The target is UPF0337 protein msl9551, from Pseudomonadota.

Target sequence: MDWNRVEGNWKQVKGKVKEQWGKLTDDDLDRIAGKRDQLEGKIQERYGIERDRARRDIDDWYNRQGW

Starting binder, a nanobody numbered sequentially along its chain: QVQLQESGGGLVQPGGSLRLSCAASGLTDRIKAMGWFRQAPGKEREFVAMILTYGDDTDYADSVKGRFTISRDNGKNTVYLQMDSLKPEDTAVYYCAAAEYYPVDRRQMAKADSWGQGTQVTVSS

This is the structural model for those sequences.
Amino acid sequence: MDWNRVEGNWKQVKGKVKEQWGKLTDDDLDRIAGKRDQLEGKIQERYGIERDRARRDIDDWYNRQGW
Amino acid sequence: QVQLQESGGGLVQPGGSLRLSCAASGLTDRIKAMGWFRQAPGKEREFVAMILTYGDDTDYADSVKGRFTISRDNGKNTVYLQMDSLKPEDTAVYYCAAAEYYPVDRRQMAKADSWGQGTQVTVSS
Repeated sequence: MDWNRVEGNWKQVKGKVKEQWGKLTDDDLDRIAGKRDQLEGKIQERYGIERDRARRDIDDWYNRQGW
Repeated sequence: QVQLQESGGGLVQPGGSLRLSCAASGLTDRIKAMGWFRQAPGKEREFVAMILTYGDDTDYADSVKGRFTISRDNGKNTVYLQMDSLKPEDTAVYYCAAAEYYPVDRRQMAKADSWGQGTQVTVSS
């Protein structure tokens, strides 16, 4: 996983993140700003799940993107 | 590739109950939400209920709240729709849907990646 590519391309990526996690608002995505720990925390907050579950889902999602 | 198979439809009198099942197979690890839609003859397909794999988060159409309950199997890939206090207006083909994302509302759920072939529910005297 090369999250630096996501962070460096956040403007292009954040739309795909919103498609995957529909509860994330546009303000949430702007505050996340491509930082993985911020994305994990916001998913945890919006969905009420454990952070380890959010991490695994982000990993699985990233791997399906083919980056 | 996720395949969905509905079952449990049938003919029932008003006030009766039915329980629909939808079994998913294939790449089921990709499923993040499942739901039910229905389509009566001459009408557009309409949302009935959905459930997320996160924390049993559910949503229902106003017309079925308090009468229908969506649930899913703890370990697996089966979703249920318990339909109580059935009315003639509930008559429709019921479709199961599965999304590989976490929809926020019924409109996003309607864009689901996978759909079953439907099961007929008929409520008449």

Every structure here is computed, and every statement about binding is a prediction drawn from a modelled interface, not a measurement.

## Mutant 1: positions 54 and 102

The first mutant combines Y to K at position 54 with Y to T at position 102. In the starting design, the first incumbent, Y54 sits in the second binding loop (CDR2). It hydrogen-bonds to the target's W21 and D57 and packs against Y47, I49, R53 and D57. Y102, in the third loop (CDR3), pairs backbone to backbone with the target's Q20 and G22, packs against W21 and Y47, and hydrogen-bonds to D57.

Predicted affinity annotation (Y to K at position 54, Y to T at position 102): a large decline from the incumbent, which stays in place. The model finds no reliable placement for either new side chain. A likely factor is charge, since K54 brings a positive group to a spot beside the target's R53.

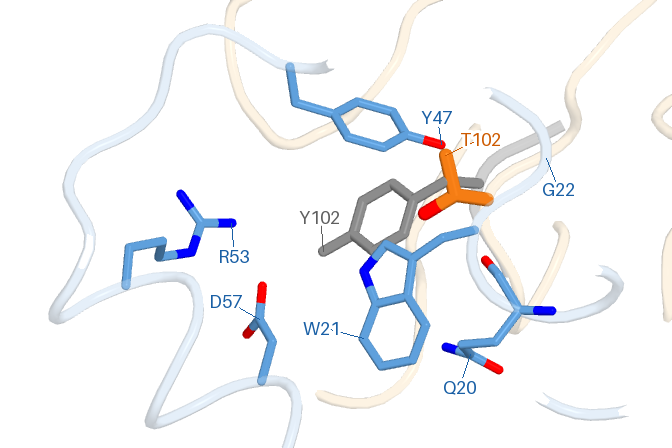
Y to T at position 102, laid onto the earlier design's pose, with the old side chain gray, the new one orange and target residues including Q20, W21, Y47 and D57 blue. These views use one predicted model apiece and draw its polar contacts as dashes; the text counts only contacts that most of the models share.

## Mutant 2: positions 52, 53 and 57

Three CDR2 mutations come together: L to A at position 52, T to N at position 53 and D to E at position 57. L52 packs against the target's Y47, T53 only grazes R53, and the binder's D57 forms a salt bridge with the target's K23.

This triple mutant is predicted to bind the target less tightly than the incumbent, so none of its mutations is kept. E57 preserves the salt bridge with K23, but A52 and N53 hold no lasting contact. The binder's R30 also comes near the target's R64, a like charge. The smaller alanine probably gives up the greasy contact with Y47.

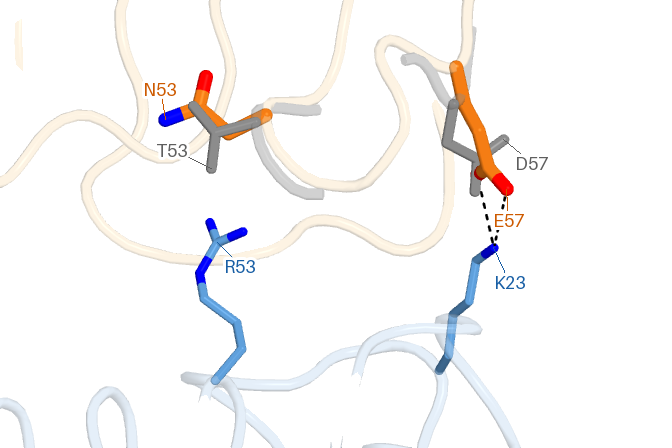
D to E at position 57 and T to N at position 53, near the target's K23 and R53.

## Mutant 3: positions 101, 102 and 104

Phenylalanine enters CDR3 three times: Y to F at position 101, Y to F at position 102 and V to F at position 104. Y101 packs against the target's Q20, Y102 makes the contacts described above, and V104 packs against G22 and K23.

In terms of binding the target, these mutations presumably make the binder far inferior to the incumbent, which remains the starting design. None of the three phenylalanines can be placed with confidence. Part of the cause may be polarity: phenylalanine keeps tyrosine's ring but lacks the hydroxyl, so F102 cannot renew the side-chain hydrogen bond to the target's D57.

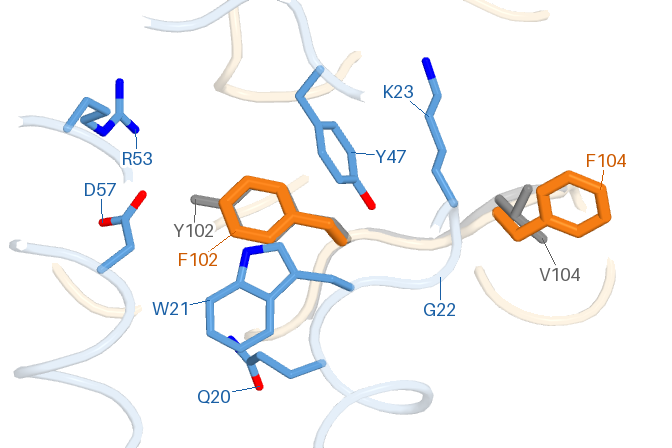
Y to F at position 102 and V to F at position 104, with target residues including W21, K23, Y47 and D57.

## Mutant 4: positions 52, 54 and 104

Here isoleucine replaces three residues: L to I at position 52, Y to I at position 54 and V to I at position 104. The old residues are L52 against the target's Y47, Y54 with its hydrogen bonds to W21 and D57, and V104 against G22 and K23.

Once these mutations are made, the binder is expected to grip the target much more loosely than the incumbent does, and the incumbent stands. The new contacts cannot be read with confidence. Isoleucine at position 54 has neither an aromatic ring nor a polar group, which may matter most where tyrosine supplied both.

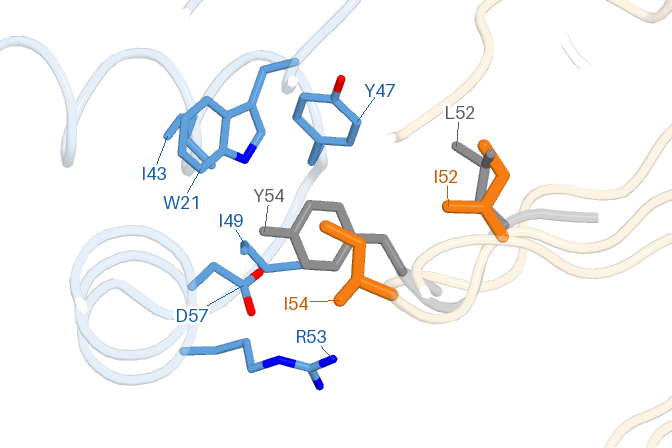
Y to I at position 54 and L to I at position 52, near target residues including W21, Y47, R53 and D57.

## Mutant 5: positions 53 and 102

This mutant pairs T to Y at position 53 with Y to I at position 102. T53 has only slight contact with the target's R53, while Y102 joins backbone pairing, packing and a hydrogen bond to D57.

Predicted affinity annotation (T to Y at position 53, Y to I at position 102): a large decline from the incumbent, which is unchanged. Neither replacement settles into a trustworthy position. I102 is greasy but not aromatic and cannot hydrogen-bond through its side chain, a plausible contribution to the loss.

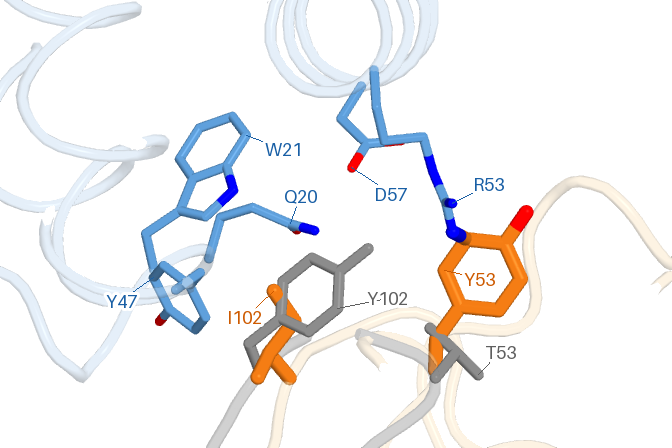
Y to I at position 102 and T to Y at position 53, with target residues including Q20, W21, Y47 and D57.

## Mutant 6: positions 54 and 101

The mutations are Y to W at position 54 and Y to D at position 101. Y54 touches the target's W21, Y47, I49, R53 and D57; Y101 packs against Q20.

This double mutant is predicted to bind the target far less tightly than the incumbent, and neither mutation is carried forward. No dependable contacts emerge for W54 or D101. Tryptophan is aromatic but larger than tyrosine, so size may be a problem at position 54, though D101 could equally be responsible.

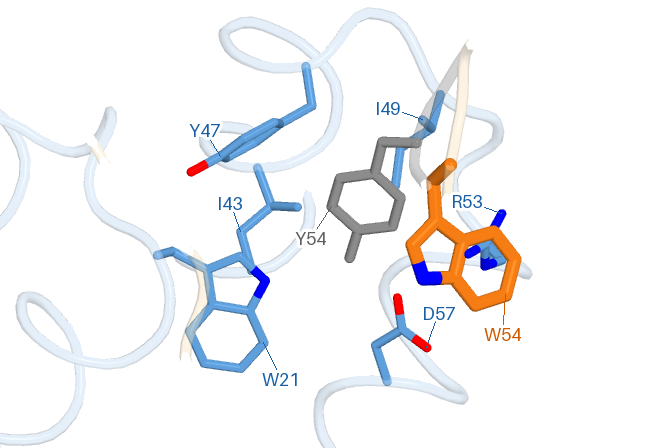
Y to W at position 54, laid onto the earlier design's pose, near target residues including W21, Y47, R53 and D57.

## Mutant 7: positions 53, 54 and 101

Three mutations are joined: T to E at position 53, Y to E at position 54 and Y to T at position 101. They replace a slight contact with the target's R53, the broad contacts of Y54, and packing against Q20.

In terms of binding the target, the trio presumably makes the binder far inferior to the incumbent, which holds its place. The modelled positions of all three are too uncertain to interpret. E54 would put a negative charge near the target's D57, also negative, and that may outweigh any attraction to R53.

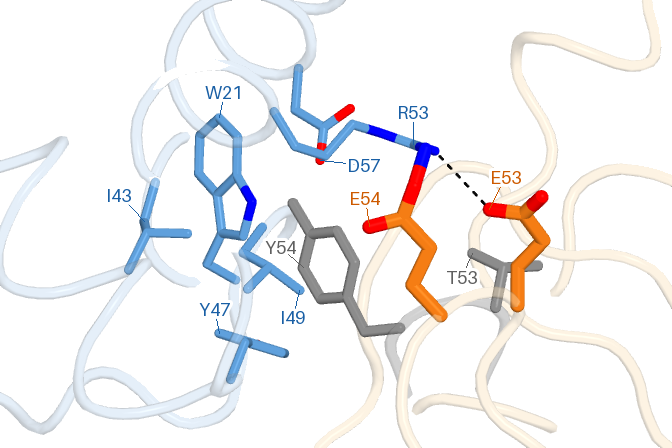
Y to E at position 54 and T to E at position 53, near target residues including W21, Y47, R53 and D57.

## Mutant 8: positions 101 and 102

Two neighbors in CDR3 change: Y to N at position 101 and Y to P at position 102. Y101 packs against the target's Q20. Y102 pairs through its backbone with Q20 and G22 and reaches W21, Y47 and D57 with its side chain.

Once both mutations are made, the binder is expected to grip the target much more loosely than the incumbent does, so the starting design is retained. The model gives no firm position for either residue. Proline offers neither tyrosine's ring nor its hydroxyl, a likely handicap at position 102.

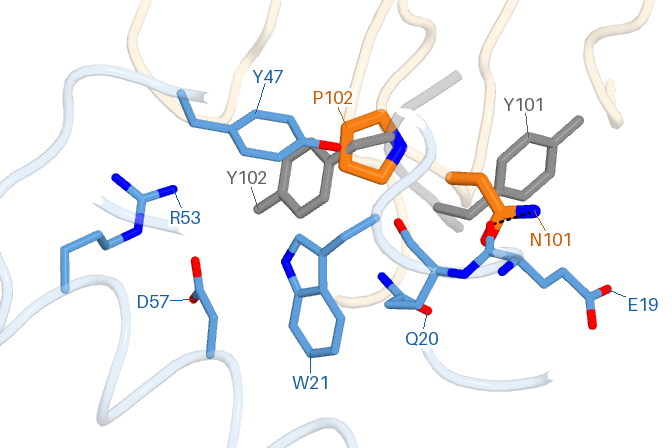
Y to P at position 102 and Y to N at position 101, with target residues including E19, Q20, W21 and D57.

## Mutant 9: positions 54 and 100

This mutant has Y to G at position 54 and E to F at position 100. Y54 is the broad CDR2 contact; E100, in CDR3, hydrogen-bonds to the target's Q20 through its own backbone.

Predicted affinity annotation (Y to G at position 54, E to F at position 100): a large decline from the incumbent, which remains. Contacts at both positions are unresolved. Glycine has no side chain beyond a hydrogen, so it probably leaves tyrosine's packing surface empty.

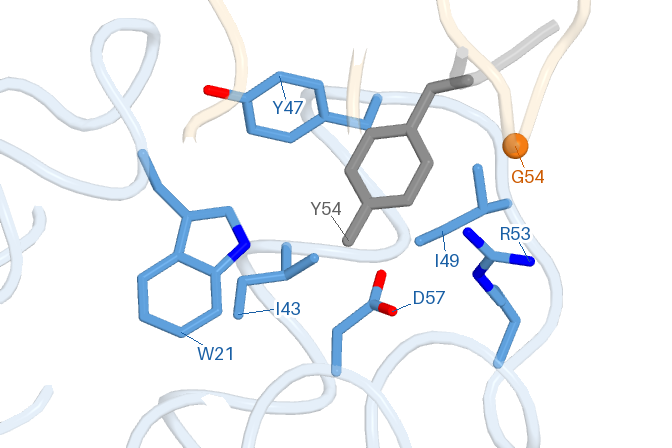
Y to G at position 54, near target residues including W21, Y47, I49, R53 and D57.

## Mutant 10: positions 52, 54 and 104

The mutations are L to F at position 52, Y to I at position 54 and V to F at position 104. As before, L52 packs against the target's Y47, Y54 spans several residues, and V104 lies against G22 and K23.

This triple mutant is predicted to bind the target far less tightly than the incumbent, and nothing is kept. The poses are too doubtful to assign contacts. The aromatic rings added at positions 52 and 104 may not make up for the one removed at position 54.

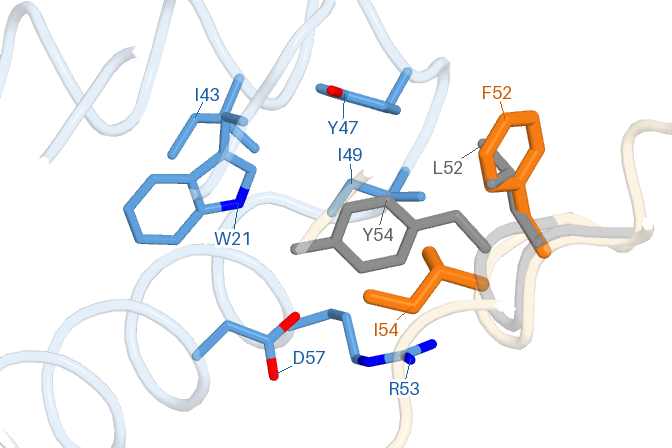
Y to I at position 54 and L to F at position 52, laid onto the earlier design's pose, near target residues including W21, Y47, R53 and D57.

## Mutant 11: positions 53, 54 and 102

The set is T to S at position 53, Y to W at position 54 and Y to N at position 102. The old residues are the slight contact at T53 and the two tyrosines that both hydrogen-bond to the target's D57.

In terms of binding the target, the set presumably makes the binder far inferior to the incumbent, which is still the starting design. None of the new side chains has a reliable modelled position. N102 is polar but not aromatic, so it likely loses the packing against W21 and Y47.

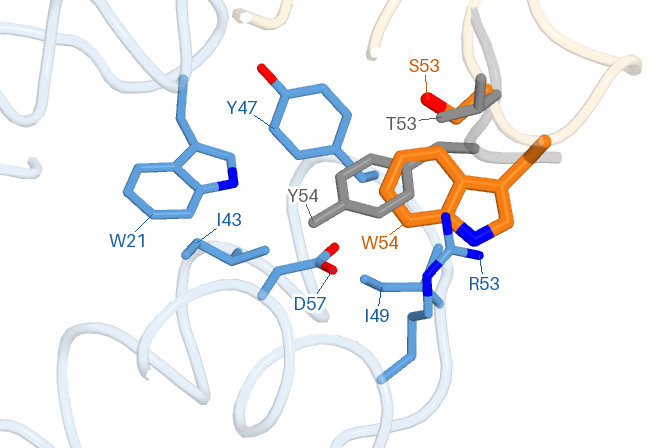
Y to W at position 54 and T to S at position 53, laid onto the earlier design's pose, near target residues including W21, Y47, R53 and D57.

## Mutant 12: positions 101 and 104

Both mutations are in CDR3: Y to N at position 101, where tyrosine packs against the target's Q20, and V to R at position 104, where valine packs against G22 and K23.

Once both are made, the binder is expected to grip the target more tightly than the incumbent does. This mutant becomes the new incumbent, carrying N101 and R104 forward. N101 still packs against Q20 and its side chain now hydrogen-bonds to the backbone of E19; R104 keeps the packing on G22 and K23. Elsewhere, the binder's K32 gains a salt bridge with the target's D57, and R30 nears R64. Y54 trades its hydrogen bonds to W21 and D57, and its packing on Y47, for a hydrogen bond to R53. The polar side chain of N101 may help, but the two mutations are not separated.

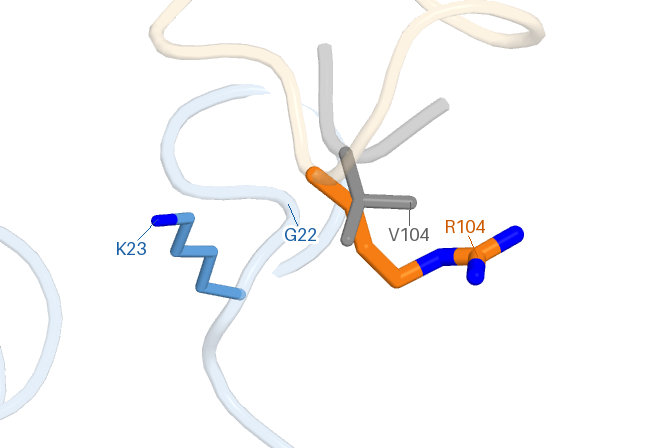
V to R at position 104, beside the target's G22 and K23.

## Mutant 13: positions 101 and 108

Starting from the new incumbent, this mutant has N to E at position 101 and Q to L at position 108. N101 holds the hydrogen bond to E19's backbone and packs on Q20; Q108, also in CDR3, only skims the target's E19 and G22.

Predicted affinity annotation (N to E at position 101, Q to L at position 108): a large decline from the incumbent, which keeps N101 and Q108. Neither new residue is placed with confidence. E101 introduces a negative charge near the target's E19, so repulsion is a reasonable suspicion.

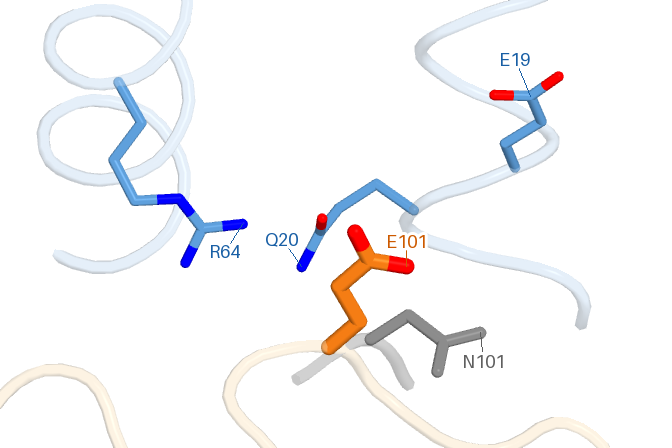
N to E at position 101, with the target's E19, Q20 and R64.

## Mutant 14: positions 102 and 108

Now Y to F at position 102 is joined by Q to N at position 108. In the incumbent, Y102 keeps its backbone pairing with the target's Q20 and G22 and its hydrogen bond to D57. It packs on W21, Y47, I49 and D57, and its backbone also hydrogen-bonds to Y47. Q108 remains a marginal contact.

This double mutant is predicted to bind the target less tightly than the incumbent, which stays. F102 retains the backbone bonds and the packing on W21 and Y47, but loses the hydrogen bond to D57 and the packing on I49 and D57. Y54 returns to W21, Y47 and D57, while its bond to R53 and K32's salt bridge disappear. The missing hydroxyl plausibly explains the lost bond at F102.

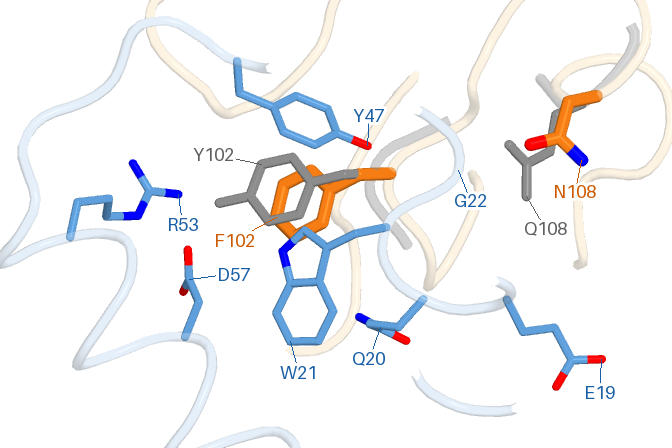
Y to F at position 102 and Q to N at position 108, with target residues including Q20, W21, Y47 and D57.

## Mutant 15: positions 101, 103 and 104

The mutations are N to R at position 101, P to V at position 103 and R to V at position 104. N101 bonds to E19's backbone, P103 lies at the edge of the target's G22, K23 and Y47, and R104 packs against G22 and K23.

In terms of binding the target, this trio presumably makes the binder far inferior to the incumbent, so all three old residues remain. The new contacts cannot be established. Arginine is much larger than asparagine, which may disturb the tidy polar contact at position 101, but the mutations are not tested apart.

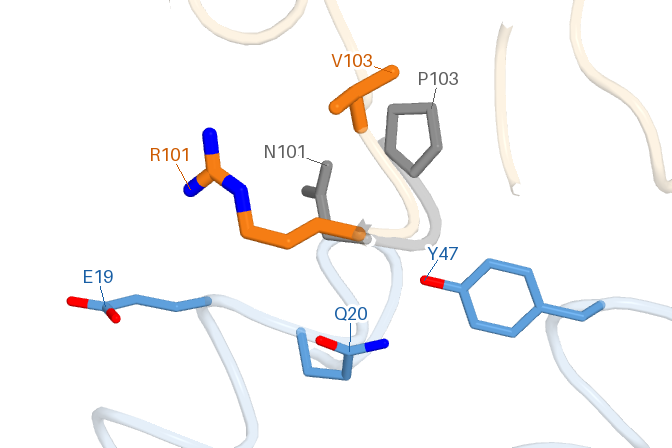
N to R at position 101 and P to V at position 103, near the target's E19, Q20 and Y47.

## Mutant 16: positions 54, 56 and 104

This one brings together Y to R at position 54, D to N at position 56 and R to N at position 104. Y54 now packs on and hydrogen-bonds to the target's R53, D56 has a faint contact with Y47 and G48, and R104 packs against G22 and K23.

Once the three mutations are made, the binder is expected to grip the target much more loosely than the incumbent does, and the incumbent is untouched. No firm contacts can be assigned. R54 would set one positive charge against another at the target's R53, a likely source of trouble.

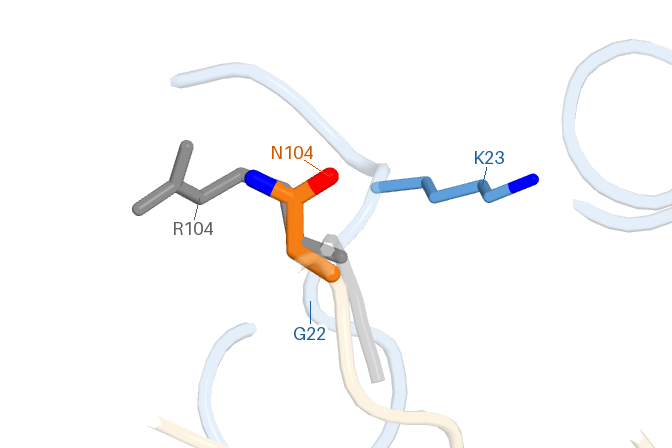
R to N at position 104, beside the target's G22 and K23.

## Mutant 17: positions 32, 54 and 57

The mutations are K to Y at position 32, in the first loop (CDR1), with Y to F at position 54 and D to M at position 57. K32 has a salt bridge with the target's D57 but lies close to R53, a like charge. Y54 packs on and hydrogen-bonds to R53, and the binder's D57 has its salt bridge with K23.

Predicted affinity annotation (K to Y at position 32, Y to F at position 54, D to M at position 57): a large improvement over the incumbent. All three mutations are carried forward. Y32 hydrogen-bonds to the target's R64, F54 still packs on R53, and M57 packs on K23 and Y47. R104 gains a backbone hydrogen bond to K23, while E100 loses its own to Q20. Removing K32's positive charge from beside R53 may help, but credit cannot be divided among the three.

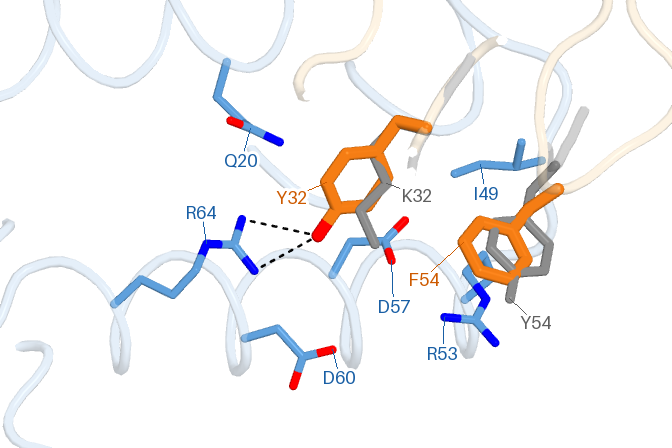
K to Y at position 32 and Y to F at position 54, with target residues including R53, D57 and R64.

## What this target wants from a binder

The last mutant is the overall best, predicted to bind far more tightly than the starting design. It carries Y32, F54, M57, N101 and R104.

Final binder sequence: QVQLQESGGGLVQPGGSLRLSCAASGLTDRIYAMGWFRQAPGKEREFVAMILTFGDMTDYADSVKGRFTISRDNGKNTVYLQMDSLKPEDTAVYYCAAAENYPRDRRQMAKADSWGQGTQVTVSS

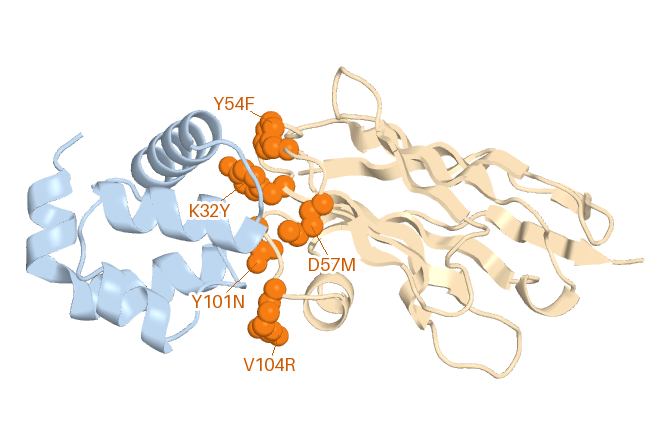
The whole final complex, with the target pale blue, the binder pale orange and the side chains that differ from the start shown as orange spheres.

The predictions favor a tyrosine at position 102, at the heart of the interface. Its ring packs on the target's W21 and Y47, and its side chain bonds to D57. Threonine, isoleucine, proline, asparagine and phenylalanine all appear in weaker predicted mutants, though always with companions.

Position 54 seems to want a single aromatic ring against R53. Tyrosine and phenylalanine both occur in favored designs, whereas lysine, arginine, glutamate, glycine, isoleucine and the bulkier tryptophan occur only in failures. At position 52, leucine against Y47 is the safest choice; alanine, isoleucine and phenylalanine never accompany a gain.

At position 101, a short polar asparagine suits E19's backbone and Q20, but it does not rescue a mutant that also has proline at position 102. Acidic residues and arginine fare poorly there. Position 104 accepts valine or arginine against G22 and K23, while phenylalanine, isoleucine and asparagine appear only in declines.

Methionine at position 57 and tyrosine at position 32 look promising against K23 and Y47, and against R64. Both arrive together with F54, so their separate worth is unknown. A salt bridge is evidently not enough alone: glutamate at position 57 keeps one in a mutant that still declines.

The broad caution is to avoid adding positive charge beside R53, or stripping the aromatic rings from positions 54 and 102.